The target was regulatory protein RecX from unclassified Candidatus Omnitrophota.

Target sequence: MRGKAKEDTLQGAKDTVFRLLNLRARSESEIRDKLTHKGFSEPVIERAVQYFYDIRLINDREFAQKWISARLARPWGISRIRFELKEKGVDIAVIEEEIQKATEGYHETEAAVQLAQRQASKYKNITQEKRQQRVYGYLMRRGFSLRAVLQAIKNI

Starting minibinder: MSESERRERRRLRRNLRRILRNLKRRLRRVIARAADNGDDDDDDEFSIMILEFAIKKLIEILKELE

Structure prediction before any mutation:
Amino acid sequence: MRGKAKEDTLQGAKDTVFRLLNLRARSESEIRDKLTHKGFSEPVIERAVQYFYDIRLINDREFAQKWISARLARPWGISRIRFELKEKGVDIAVIEEEIQKATEGYHETEAAVQLAQRQASKYKNITQEKRQQRVYGYLMRRGFSLRAVLQAIKNI
Amino acid sequence: MSESERRERRRLRRNLRRILRNLKRRLRRVIARAADNGDDDDDDEFSIMILEFAIKKLIEILKELE
């Protein structure tokens, strides 16, 4: 037993997590990492994580669902959304599952085309080549796939 | 409901209220920073959205614990 934890108890793990949440919001993975580093055993960690899910203080899947929906509506590209959720500590398997569900019937290339047309309207007095270059950079920064970006700039 | 359950519920409510106050303070700071920048920063927009979702959720949970 490695152990900085005074006692390997559910209440001790709960107190640790509440202290973390008081500082800022945490993903499940951040909570698990902290409890592991504090020396709590796997059974206690699992019970603590389940407790915080049960009272709905953590729910990475729900968070990812809402984040993805909001970002697609703006729109942002899928690659940027994936990166953002990874930075928030959401497990990659959850990210990919929720992206797949949210993009059923979603066409990233069509979203990029429509966004490109709106952006291109800002560059009326330049060559098509320069307009394409500026919109290309804009769409790439928004995280659209290269395929979607190249398709989107063809007709601007 | 047992005394142990009542004590746990009171402890939970206190913890949630503390977290809610801290989230509201953080939201105010992020909004003020975004206003100073003049335009919405993408990182500020993300922070605001996350904080608003968390605040709304905590309020709902606190209402359920009344």

All structures and binding changes described here were computed predictions, not measurements.

## Candidate 1: p.Leu12Ile

Compared with the starting design, p.Leu12Ile was predicted to bind worse. The substitution moved a side-chain branch closer to the backbone of helix 1, an arrangement helices generally favor less. Neither design could be placed reliably on the target, so contacts could not explain the result. Leu12 stayed.

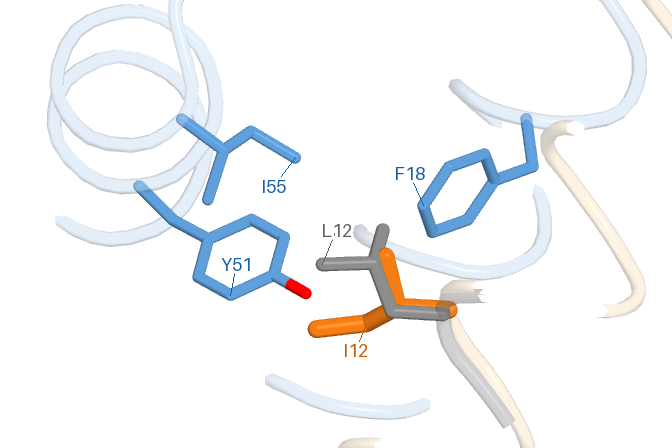
The p.Leu12Ile site, with the old side chain in gray, the new one in orange, and target Phe18, Tyr51 and Ile55 in blue. Throughout, dashed lines are the polar contacts of just the one model drawn; only those that persist from model to model count as bonds in the text.

## Candidate 2: p.Leu23Tyr

With p.Leu23Tyr, modelled binding was far tighter, and this candidate became the running best. The binder now had a well-defined position, with Tyr23 in helix 1 resting against target Leu21 and Arg24 and hydrogen-bonding to the backbone of target Leu21, Arg24 and Ala25. Tyrosine offers an aromatic ring and a hydroxyl, both absent from leucine, and these probably anchored the binder where a target helix gave way to a loop.

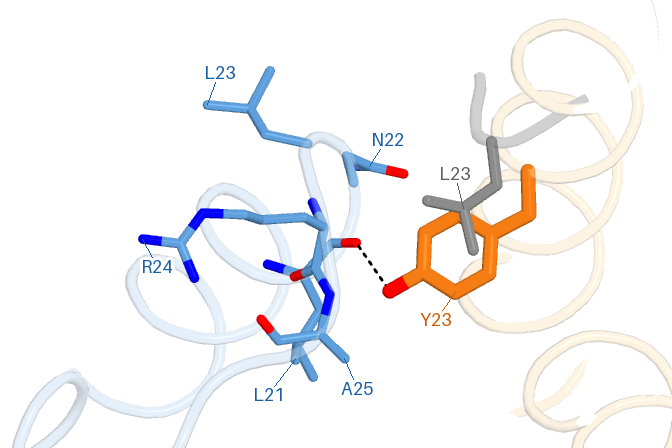
The p.Leu23Tyr site beside target Leu21 through Ala25.

## Candidate 3: p.Leu16Phe

The substitution p.Leu16Phe was a large loss for predicted binding. Leu16 in helix 1 had touched target Leu57, whereas with phenylalanine no dependable complex emerged. The rigid ring may have been too bulky for the space, and leucine was retained.

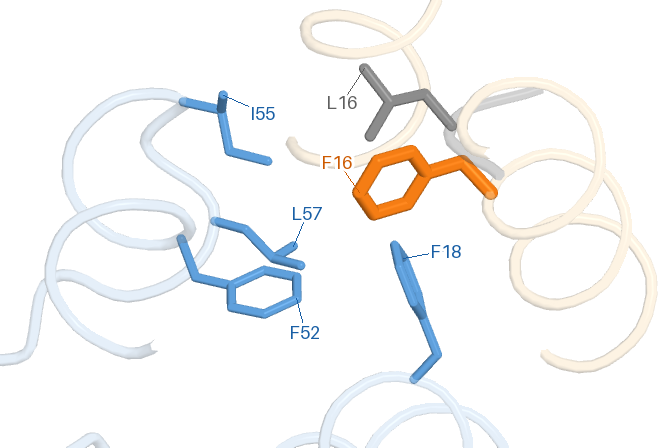
The p.Leu16Phe site with target Phe18, Phe52, Ile55 and Leu57.

## Candidate 4: p.Ile19Val

In the presence of p.Ile19Val, computed binding appeared essentially unaffected. Although a carbon smaller, valine still reached target Leu21 and Asn22 from helix 1. Binder Asp42 also picked up a contact with target Arg74, without evident benefit. Ile19 stayed.

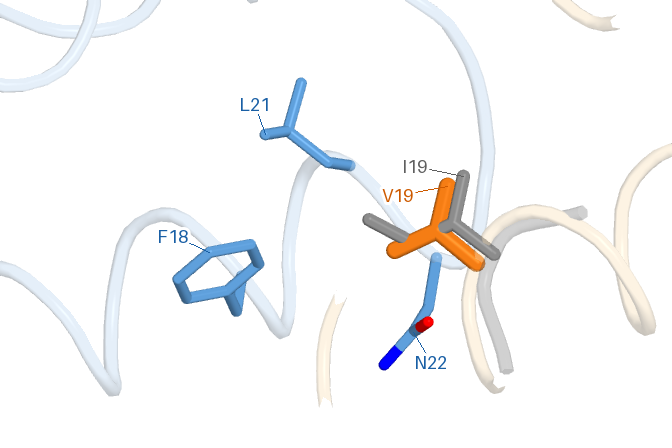
The p.Ile19Val site with target Phe18, Leu21 and Asn22.

## Candidate 5: p.Phe46Leu

Against the target, p.Phe46Leu made for a better predicted binder and was carried forward. Phe46 in helix 2 had found no consistent partner, but leucine settled against target Trp67 and Arg71. Elsewhere, binder Ile19 met target Phe18, binder Asp42 met target Arg74, and binder Asp43 formed a salt bridge with target Arg71. The smaller hydrophobic side chain may have let both helices seat more closely.

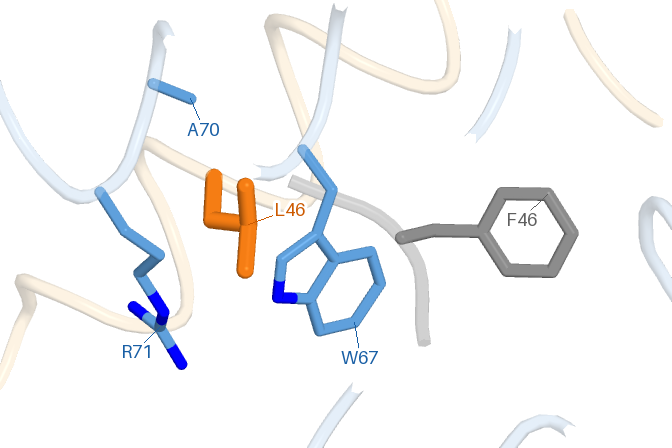
The p.Phe46Leu site with target Trp67, Ala70 and Arg71, the old binder superimposed on the new pose.

## Candidate 6: p.Asn15His

Given p.Asn15His, the binder was expected to bind much as before. Both side chains lay against target Phe18 from helix 1, so the histidine ring found no new partner, while binder Ile19 lost its contact with that phenylalanine. Asn15 was kept.

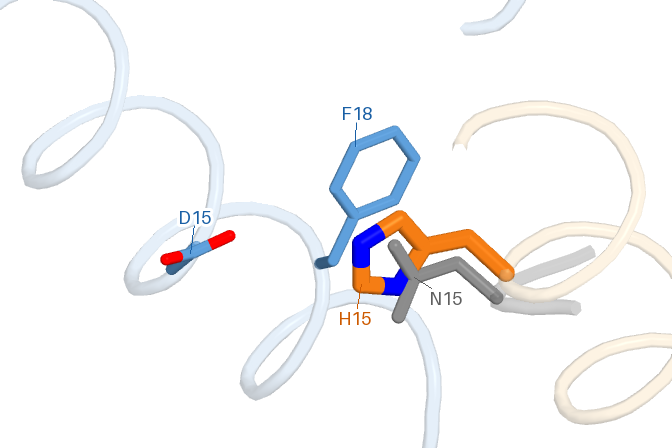
The p.Asn15His site near target Asp15 and Phe18.

## Candidate 7: p.Ile19Met

Set against the running best, p.Ile19Met was judged about equivalent in predicted binding. The longer, flexible methionine kept isoleucine's contacts with target Phe18, Leu21 and Asn22, reached target Leu57, and hydrogen-bonded through its backbone to target Asn22. However, the binder's own Asn22 lost a hydrogen bond to target Asn22, perhaps cancelling the gains. Ile19 remained.

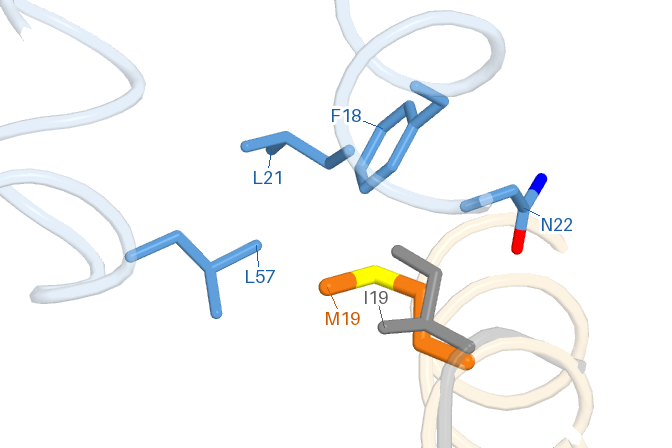
The p.Ile19Met site with target Phe18, Leu21, Asn22 and Leu57.

## Candidate 8: p.Glu45Arg

The p.Glu45Arg candidate was modelled as a tighter binder and became the running best. Glu45 in helix 2 had formed a salt bridge with target Arg74. Arginine still lay against that residue, but brought two positive charges together, so the local chemistry did not explain the improvement. A new backbone hydrogen bond between binder Asp42 and target Arg71 may have contributed.

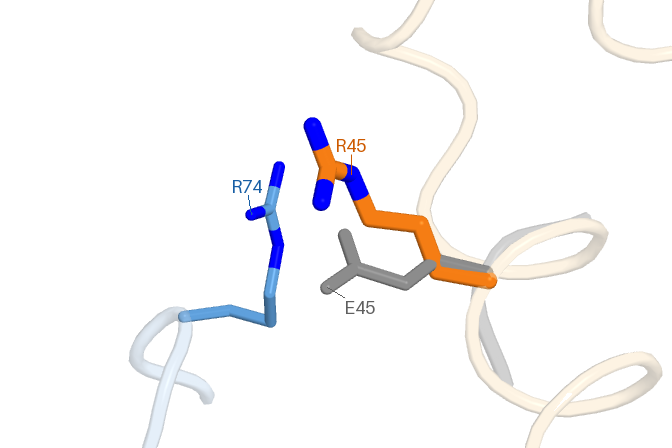
The p.Glu45Arg site beside target Arg74.

## Candidate 9: p.Leu12Met

For predicted binding, p.Leu12Met was a loss. Binder Leu12 had spanned target Phe18 and Ile55, while methionine touched only Ile55. Leucine's forked tip probably filled this hydrophobic patch better than an unbranched chain, and it was retained.

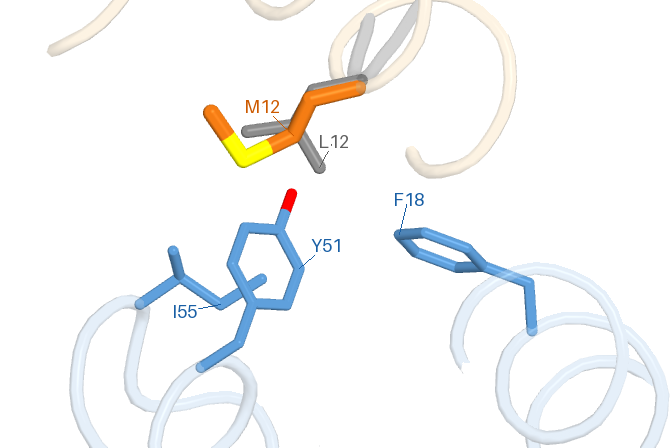
The p.Leu12Met site with target Phe18, Tyr51 and Ile55.

## Candidate 10: p.Ile61Leu

With p.Ile61Leu present, modelled binding appeared little changed. Near the end of helix 2, isoleucine had contacted target Arg56, and leucine contacted neighboring Leu57 instead. This looked like an even trade along one target loop, and Ile61 stayed.

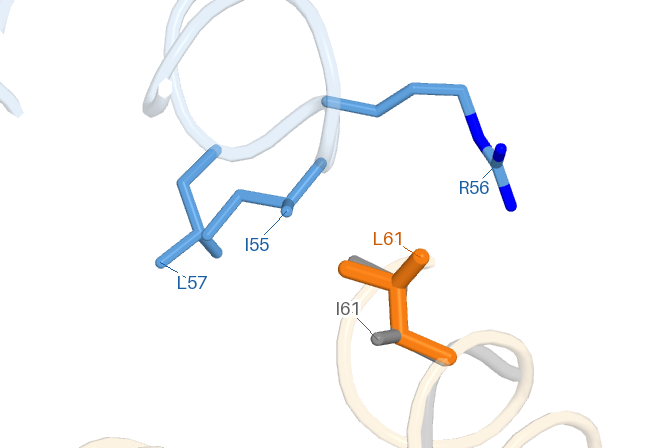
The p.Ile61Leu site with target Ile55, Arg56 and Leu57.

## Candidate 11: p.Phe53Ala

The substitution p.Phe53Ala made for a binder of similar predicted strength. Phe53 in helix 2 had leaned on target Glu62 and Lys66, whereas alanine reached only Lys66. Removing a whole ring at so little cost suggested that it was dispensable, although the running best kept Phe53.

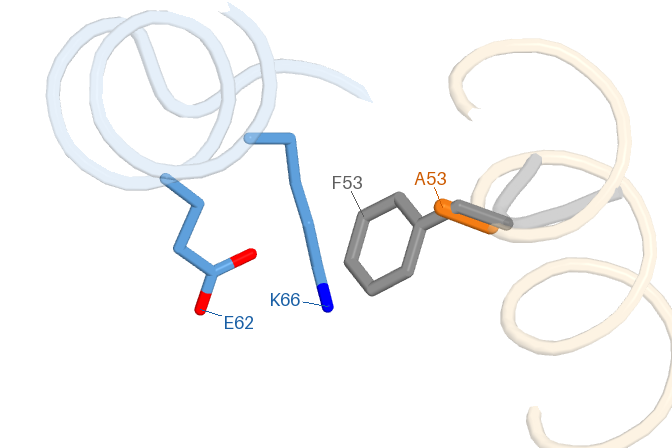
The p.Phe53Ala site with target Glu62 and Lys66.

## Candidate 12: p.Asp40Tyr

A binder given p.Asp40Tyr was expected to bind no differently. Asp40, in the loop between the binder's helices, had only grazed target Arg74, and tyrosine made no lasting contact. The position seemed too peripheral to use an aromatic ring, and Asp40 remained.

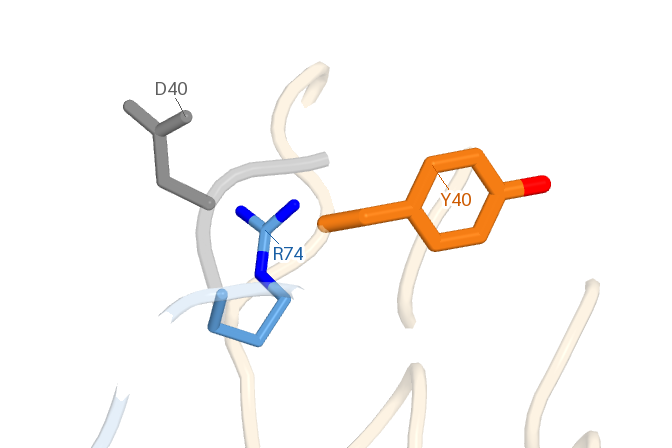
The p.Asp40Tyr site with target Arg74.

## Candidate 13: p.Phe53Tyr

When p.Phe53Tyr was compared with the running best, its computed binding was roughly equivalent. Tyrosine preserved the contacts with target Glu62 and Lys66 and added a hydrogen bond to Glu62. Polar groups must give up water to pair, which may explain why the bond brought no clear gain. The substitution was not adopted.

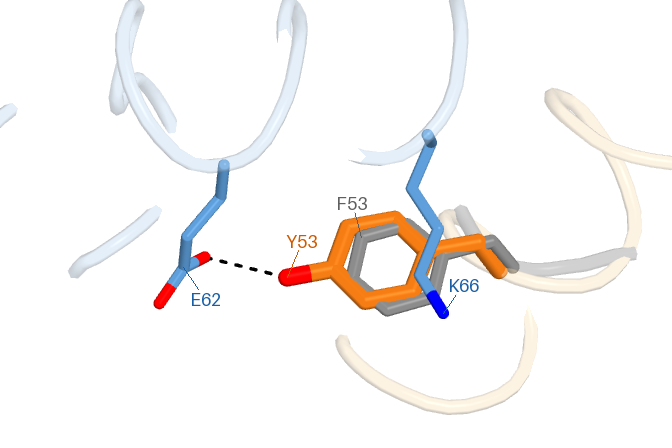
The p.Phe53Tyr site with target Glu62 and Lys66.

## Candidate 14: p.Leu46Ile

The p.Leu46Ile candidate was predicted to be on par with the running best. Isoleucine kept leucine's contacts with target Trp67 and Arg71 and added Ala70. In a possible offset, binder Leu12 parted from target Ile55, and binder Ile50 from target Lys66. Leu46 stayed.

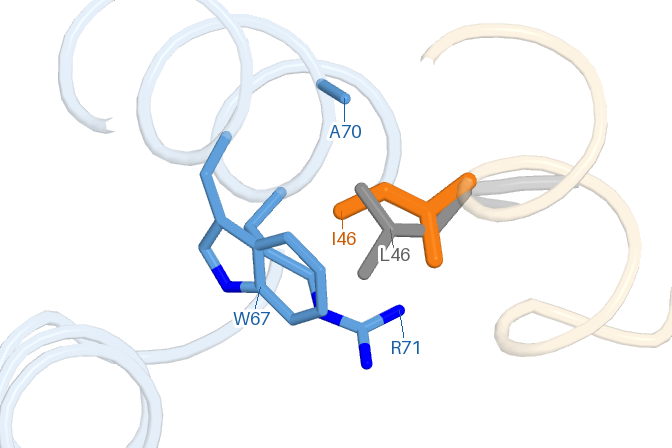
The p.Leu46Ile site with target Trp67, Ala70 and Arg71.

## Candidate 15: p.Arg26His

For modelled binding, p.Arg26His was a non-event. Arg26 in helix 1 had hydrogen-bonded to the backbone of target Leu23, while the shorter histidine had no persistent partner. That bond apparently contributed little, but with nothing gained, Arg26 was kept.

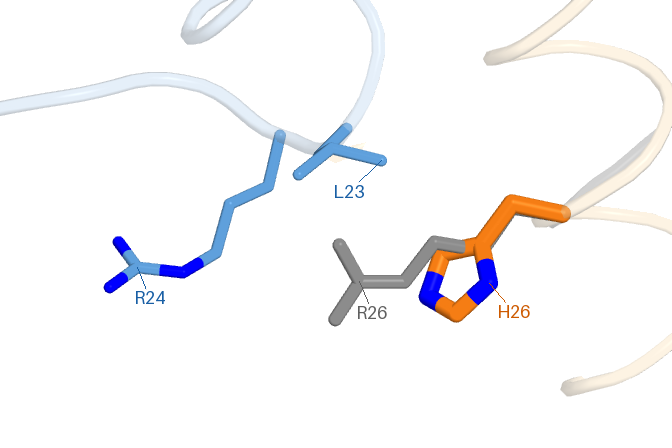
The p.Arg26His site near target Leu23 and Arg24.

## Candidate 16: p.Arg18Gln

In the presence of p.Arg18Gln, predicted binding appeared about the same. Both side chains rested against target Asn22 from helix 1, suggesting that this contact needed no positive charge. Arg18 remained.

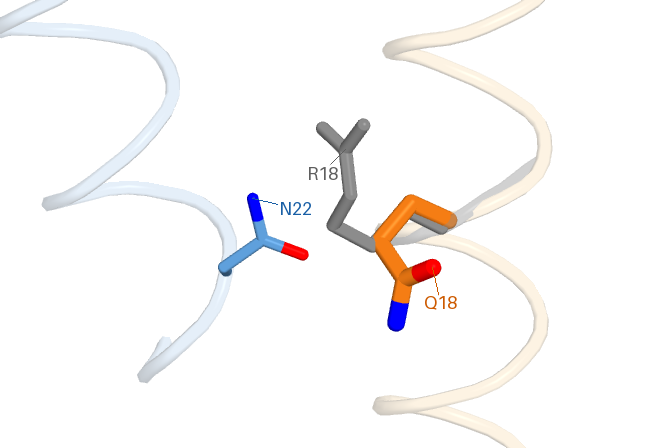
The p.Arg18Gln site beside target Asn22.

## Candidate 17: p.Arg26Lys

Against the target, p.Arg26Lys made for practically unchanged computed affinity. Lysine kept the charge but lost arginine's hydrogen bond to the target backbone, merely brushing target Leu23 and Arg24. As with histidine, the bond seemed expendable. The running best stood.

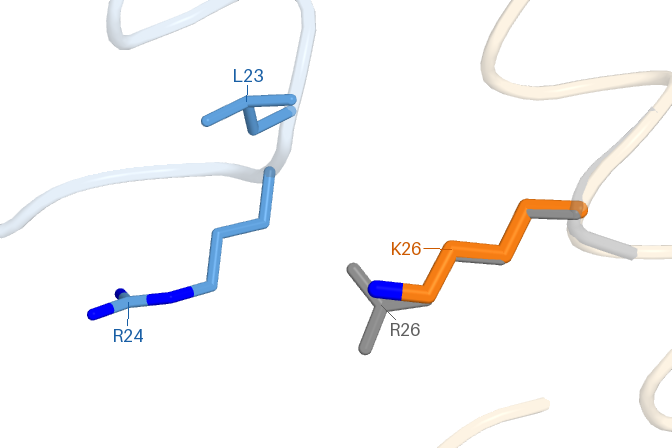
The p.Arg26Lys site near target Leu23 and Arg24.

## Candidate 18: p.Phe53Leu

Given p.Phe53Leu, the binder was expected to bind worse, so Phe53 stayed. Leucine kept the contact with target Lys66 and lost Glu62, but alanine had done the same without penalty, so the cause probably lay elsewhere. Binder Ile50 exchanged target Lys66 for Trp67, and binder Asp42 lost its backbone hydrogen bond to target Arg71. That bond had appeared alongside the gain from p.Glu45Arg, making its loss a plausible but unproven explanation.

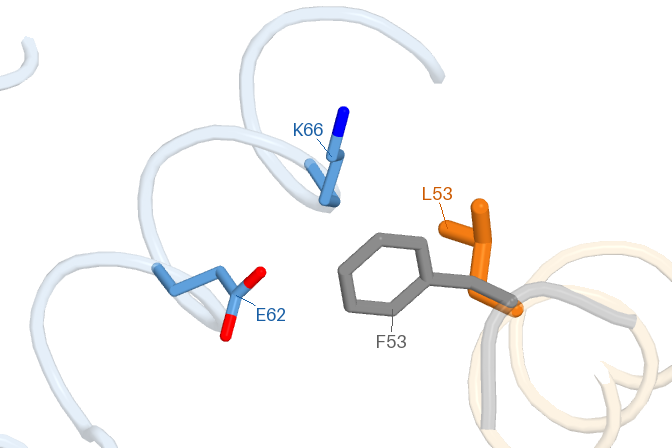
The p.Phe53Leu site with target Glu62 and Lys66.

## The final design and what the predictions favored

The overall best design carried p.Leu23Tyr + p.Glu45Arg + p.Phe46Leu. It had a confidently modelled interface and was predicted to bind far better than the starting design.

Final sequence: MSESERRERRRLRRNLRRILRNYKRRLRRVIARAADNGDDDDDDRLSIMILEFAIKKLIEILKELE

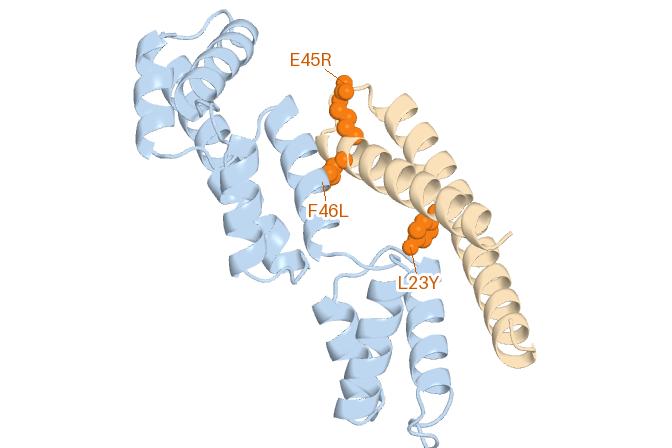
The final complex, with the target in pale blue, the binder in pale orange, and side chains that differ from the start as orange spheres.

On binder helix 1, the predictions most strongly favored tyrosine at position 23, which combined packing with hydrogen bonds to the target backbone. They preferred leucine at positions 12 and 16, facing hydrophobic target Phe18, Ile55 and Leu57, while position 19 accepted isoleucine, valine or methionine.

On helix 2, they favored a medium-sized aliphatic side chain, leucine or isoleucine, at position 46 against target Trp67 and Arg71, and arginine over glutamate at position 45. Acidic binder residues Asp42 and Asp43 paired with the target's cluster of Arg71, Arg74 and Arg142, although neither was tested by substitution.

The substitutions tried at binder positions 15, 18, 26, 40 and 61 mattered little, and position 53 tolerated phenylalanine, tyrosine or alanine. The predictions argued against leucine at 53, isoleucine or methionine at 12, keeping phenylalanine at 46 and, especially, introducing it at 16.